The target is a YD repeat-containing protein from a Bacteroidales bacterium, possibly a single domain of it: MKKILSALLLATIVSASALAQEYKGSLLYDVKGDVKEMKVKSKNPLARYAKKLKFADNGQRINDYMTYNDAGLPIGYGMNLGGKVRTLKVEYDASERPSVITMSVDGAIMRIENVYEGDRLASRRLSSPVGTRETVWTYSDEKRDAHGNWTERRVSETVTDRDPSKSGTETYTETREITYR

The starting design is a 66-residue minibinder: MDLRVIDYDIDGYSEEDAEDLFEELFGPRASRYTSEERYFFVMVIFVFYDPDDIRKIFKRLRRRRR

Predicted complex (target, then binder):
Amino acid sequence: MKKILSALLLATIVSASALAQEYKGSLLYDVKGDVKEMKVKSKNPLARYAKKLKFADNGQRINDYMTYNDAGLPIGYGMNLGGKVRTLKVEYDASERPSVITMSVDGAIMRIENVYEGDRLASRRLSSPVGTRETVWTYSDEKRDAHGNWTERRVSETVTDRDPSKSGTETYTETREITYR
Amino acid sequence: MDLRVIDYDIDGYSEEDAEDLFEELFGPRASRYTSEERYFFVMVIFVFYDPDDIRKIFKRLRRRRR
């Protein structure tokens, strides 16, 4: 066994430095690594941002209002808009990936459920417990950067409604520009 | 765990404001969504959009109504 600041202590110091980020804010947005900023282009305003999303050195999203848990994951927030408080809550799977997002106001609920295939987000499903319709976004034909994050994907957006005239499918491409530290 | 609650004080916020926002952001696609979906999607927009940008959009939309 080495007699210096033992090899274990030295390895621990280096390992601790490599794990310096306190927050994992980018995981809510299906992006991994030391992300500085990103911008999504999409026909779907729910999938894009007015401007770039930015992240601080510590991994927290700049100008967000999210509550972060002890593991550093963003878990939700409340918003008082027009005298009503709306809440958004995020559940994660065992791999720290967003699995269910629950939105609520005045006892009414809508949910987004993520489905993963291997390491990729394969689909999202939006529904209500008492609703008569759902929307599914299915992702395919992905291009990925050197960090393994998607930069282009094909989206199939399918609405299924009890009224067939309100049901349908549209496809489009989403792109993402990611800047790392 | 208790969530942070922000006061998104948009003076006199109404259903018309929500509809105008959806029309502005979604264009032709806005008509694809029910009133219930629009009611919830405000939260998704505010999660992904910078608050200052949202406030600018509301100010512009309200001026157009006058």

The site is mostly a face of the target's β-sheet, with neighbouring loops. A short binder strand pairs with target Gly78 and Asn80, while the binder's third helix lies across nonpolar target residues, including Leu46, Tyr77, Met79, Met103 and Met110. Target Arg133, Glu157 and Glu170 form a charged flank. All structures are modelled, and effects on binding are predicted from those models, not measured. Each trial is compared with the parent, the best design up to that point.

The first trial pairs E37R with F40L and leaves predicted binding essentially unchanged. Binder residue 37 trades a salt bridge with target Arg133 for a hydrogen bond to Ser128, while leucine covers the same target patch as phenylalanine, from Met103 to Met110. Both changes may be tolerated, or they may offset each other.

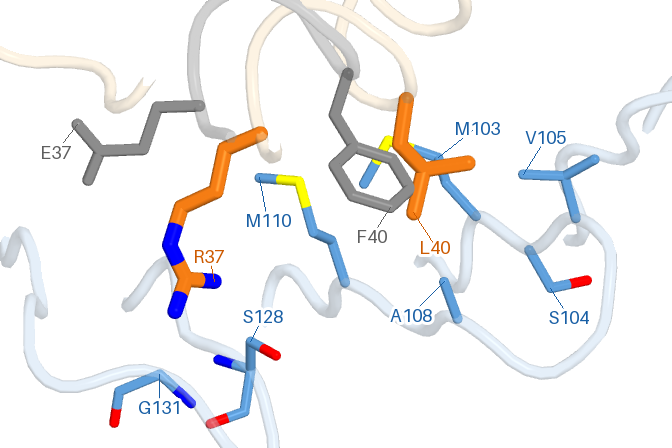
E37R and F40L near target Met103, Met110 and Ser128, with old side chains in gray, new ones in orange and target residues in blue. The close-ups each come from a single predicted structure, whose polar contacts are dashed; the text counts only contacts that most of the models share.

Y49E is also predicted to be neutral. The binder's tyrosine rests against target Tyr49 and Ala50, whereas glutamate only grazes Tyr65. The ring's packing appears dispensable in this parent.

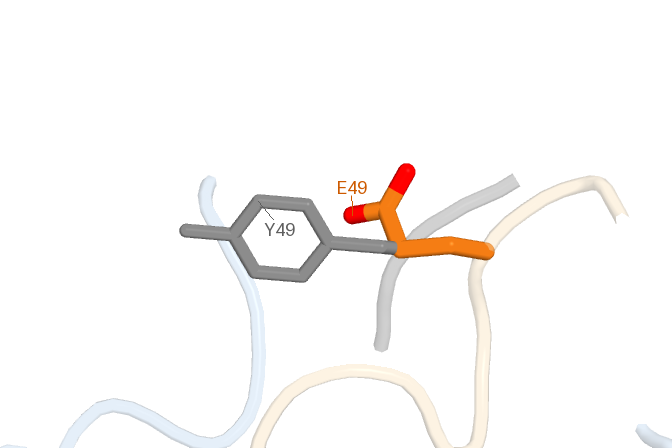
Y49E, with the old binder laid onto the new pose and no target residue near enough to draw.

V47A is predicted to improve binding and enters the parent. Valine contacts target Tyr77 and Leu88. Alanine gives up that packing but keeps the backbone hydrogen bond to Arg61 and adds one to Tyr29. Elsewhere, binder Asp7 and Asp9 gain hydrogen bonds to target Asn80. A smaller, helix-favoring residue may let the binder settle more closely.

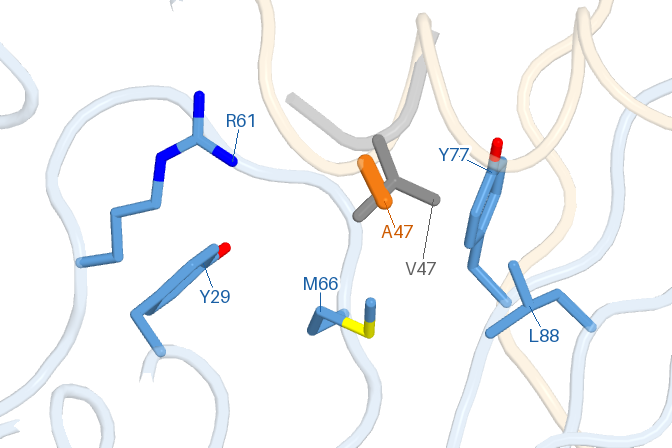
V47A among target Tyr29, Arg61, Tyr77 and Leu88.

Combining E15P with M43E gives a predicted loss. Binder Met43 reaches target Tyr77, Met79, Leu88 and Met103, but glutamate retains only Arg86, now through a salt bridge. Proline meanwhile removes the bridge from binder Glu15 to that same arginine. A charge in nonpolar surroundings is a plausible cause, though proline may also disturb the first helix.

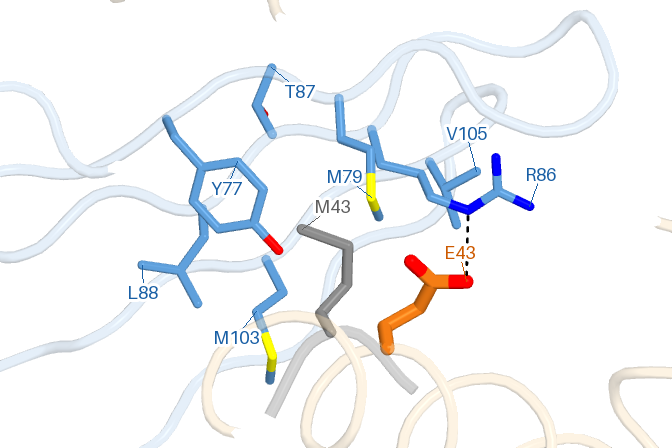
M43E beside target Tyr77, Arg86, Leu88 and Met103.

F40M is predicted to impair binding. Methionine touches the same target residues as phenylalanine, including Met103, Val105 and Met110, so the local contacts do not explain the result. Its flexible chain may fit less snugly than a ring or the branched leucine tried earlier.

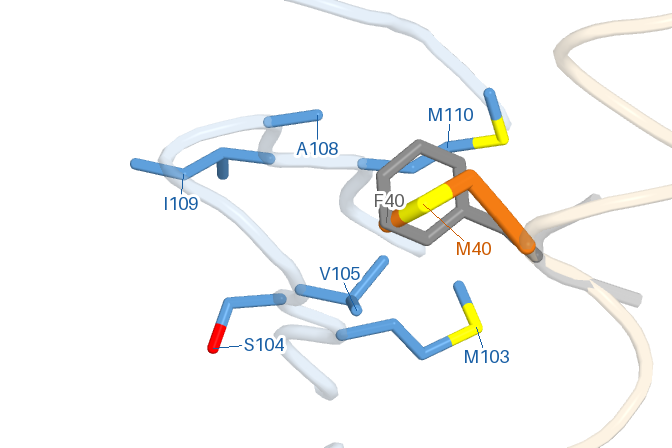
F40M against target Met103, Val105, Ala108 and Met110.

L3Q with Y49M produces a large predicted loss. Glutamine hydrogen-bonds to the backbone of target Tyr77 and Leu88 but loses leucine's packing on Ile75 and Lys89. Methionine keeps contact with target Tyr49 while releasing Arg48 and Ala50. The new polar bonds may be poor compensation for lost packing, but the two mutations cannot be separated.

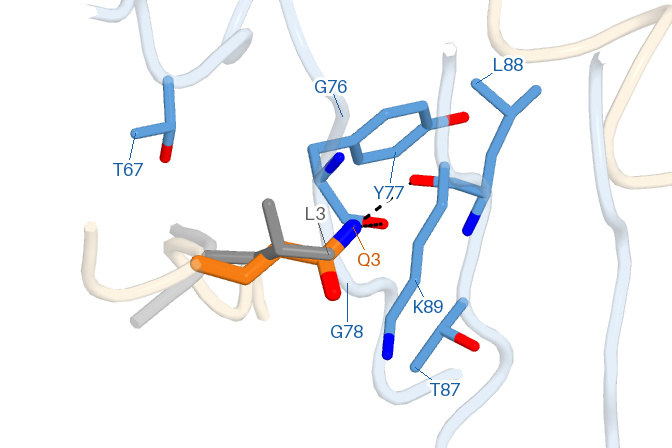
L3Q near target Gly76, Tyr77, Leu88 and Lys89.

For F46W, the prediction is a loss. The binder's phenylalanine sits against target Tyr77 and Met79, whereas tryptophan contacts Met79 and Leu81. Binder Tyr39 also stops packing on target Arg86, suggesting that the larger ring shifts the helix.

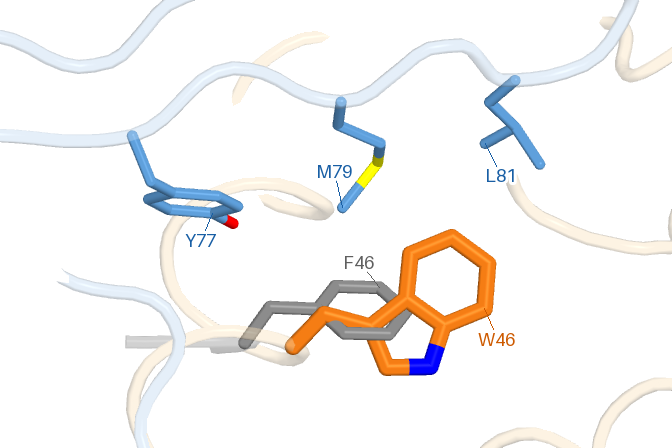
F46W beside target Tyr77, Met79 and Leu81.

Together, L3K and R29E are predicted to impair binding. Lysine keeps little of leucine's packing on the target strand around Gly76. Reversing the charge at binder position 29 removes salt bridges to target Glu157 and Glu170 and a hydrogen bond to the Lys43 backbone, leaving contact with Pro45. Either change could account for the loss.

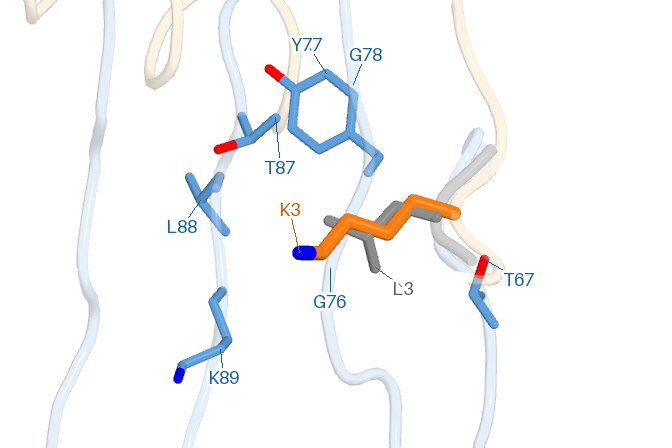
L3K near target Thr67, Gly76, Tyr77 and Lys89.

I10E with F41L brings a predicted gain, and both mutations are carried forward. Neither isoleucine nor glutamate at binder position 10 makes steady contact with the target, and Leu41 packs on target Leu46 and Leu126 just as phenylalanine does. The contacts therefore offer no clear explanation. Glutamate may suit an exposed loop, or leucine may fit more comfortably.

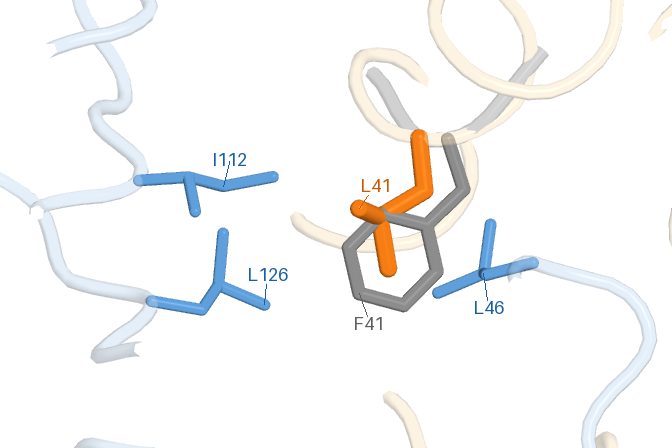
F41L among target Leu46, Ile112 and Leu126.

A18W is predicted to impair binding severely. Alanine only brushes target Leu81, while tryptophan packs on both Met79 and Leu81. However, binder Phe26 loses target Leu46, and binder Arg29 loses Lys43. The added bulk may displace the first helix and its neighbours, outweighing the local packing.

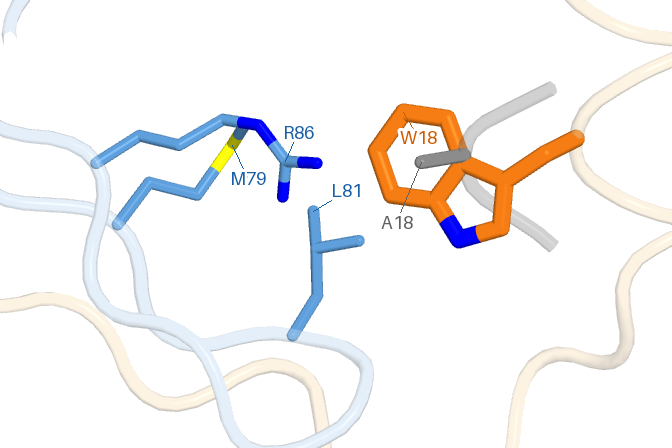
A18W near target Met79, Leu81 and Arg86.

Y49D gives a predicted loss. In this parent, the binder's tyrosine packs on target Arg48, Tyr49 and Ala50 and hydrogen-bonds to the backbone of Pro45 and Arg48. Aspartate makes only marginal contacts. Since glutamate was tolerated earlier, charge alone is an unlikely explanation. Aspartate may be too short, or the tyrosine may matter more now that it is better engaged.

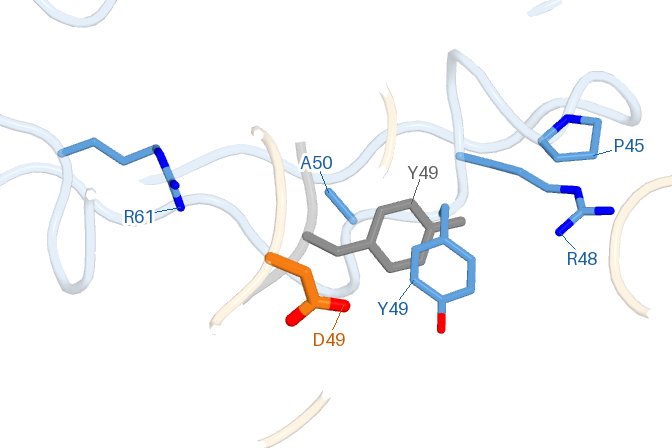
Y49D near target Pro45, Arg48, Tyr49 and Ala50.

The pair D9T and Y33R is predicted to impair binding. Binder Asp9 hydrogen-bonds to the backbone of target Asn80, Gly82 and Gly83, while threonine merely touches Gly82. Arginine replaces a loosely contacting tyrosine and bonds to target Thr135 and Glu157, but it also approaches the like-charged Arg133. Lost loop bonds and repulsion could both contribute.

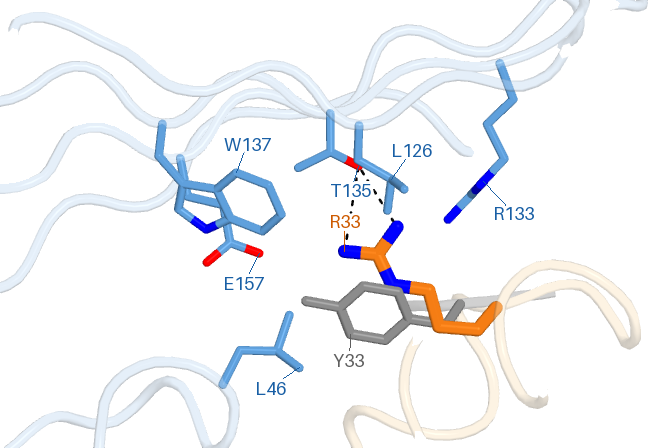
Y33R among target Arg133, Thr135, Trp137 and Glu157.

Y33L alone causes a large predicted loss. The tyrosine lies only lightly against target Leu46, Arg133, Trp137 and Glu157, and leucine keeps just a faint contact with Arg133. Such weak contacts hardly explain the size of the effect. Binder Arg32 also loses its salt bridge to target Glu157, so the ring may help position the neighbouring arginines.

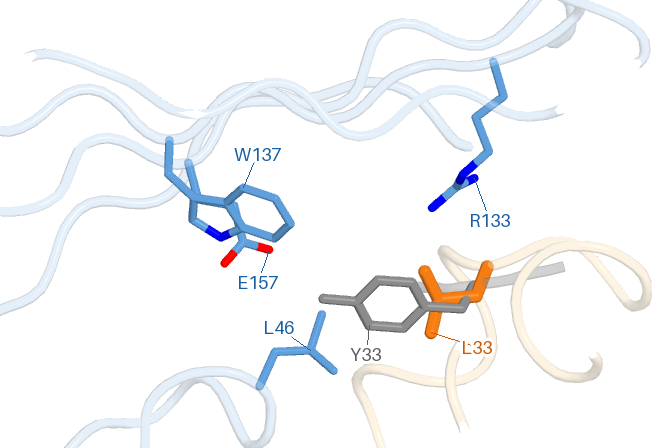
Y33L beside target Leu46, Arg133, Trp137 and Glu157.

I6V with F46M makes no appreciable difference to predicted binding. Valine preserves the strand pairing and the packing on target Tyr65 and Tyr77. Methionine exchanges Tyr77 for Leu81, as tryptophan did, which suggests that tryptophan's penalty comes from bulk rather than from that exchange.

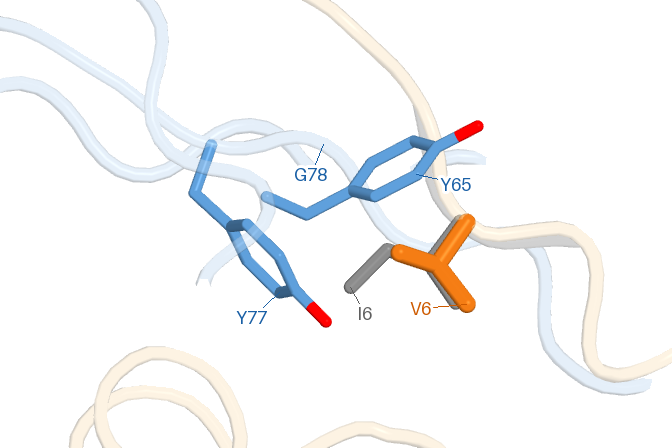
I6V beside target Tyr65, Tyr77 and Gly78.

With L41D, the predicted loss is large. Leucine packs on target Leu46 and Leu126, whereas aspartate only skims Leu126. A short, charged side chain probably pays heavily for shedding water in a nonpolar space that accommodates both leucine and phenylalanine.

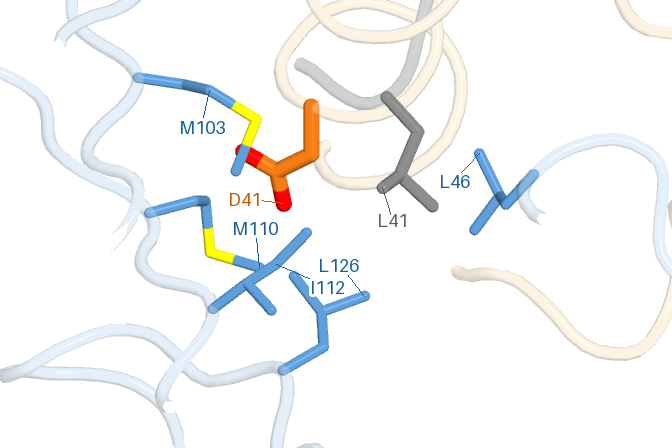
L41D among target Leu46, Met110, Ile112 and Leu126.

R29S with D53E is predicted to impair binding. Serine makes none of arginine's contacts with target Lys43, Glu157 and Glu170, and binder Arg32 loses its salt bridges to those glutamates too. At binder position 53, glutamate fails to keep aspartate's bridge to target Lys51. The weakened charge pairing is a likely cause, although neither mutation is isolated.

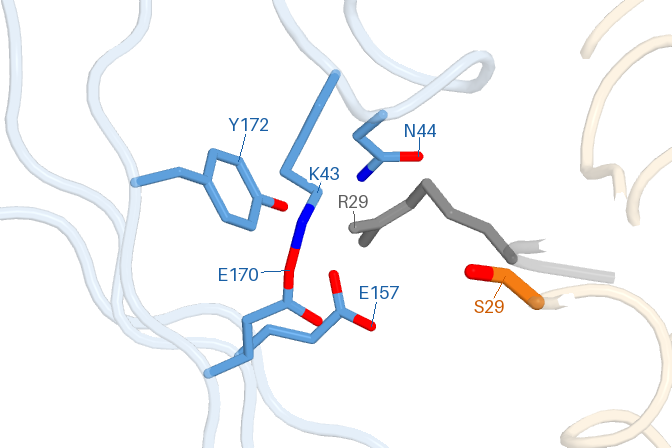
R29S near target Lys43, Glu157 and Glu170.

The best design overall carries V47A, I10E and F41L. It has a confidently modelled interface and is predicted to bind far better than the starting design: MDLRVIDYDEDGYSEEDAEDLFEELFGPRASRYTSEERYFLVMVIFAFYDPDDIRKIFKRLRRRRR

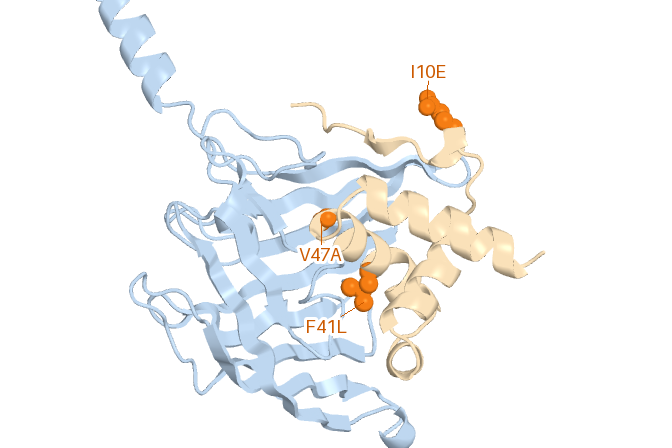
The final complex, with the target in pale blue, the binder in pale orange and side chains that differ from the start as orange spheres.

For this target, the predictions favor a binder that pairs a strand with target Gly78 and Asn80 and lays a nonpolar helix on the sheet. That helix is best served by phenylalanine or possibly leucine at position 40, leucine at 41, methionine at 43, a nonpolar residue no larger than phenylalanine at 46, and alanine at 47. Around it, the predictions favor keeping Ala18 small and retaining Tyr33 and, less strictly, Tyr49. Evidence from paired mutations also supports binder Leu3, Asp9, Glu10 and Arg29, the last joining Arg32 opposite target Glu157 and Glu170. The changes to avoid are charges in the nonpolar core, tryptophan at 18 or 46, and loss of the salt bridges on the flank, since a new local contact often fails to repay what is disturbed elsewhere.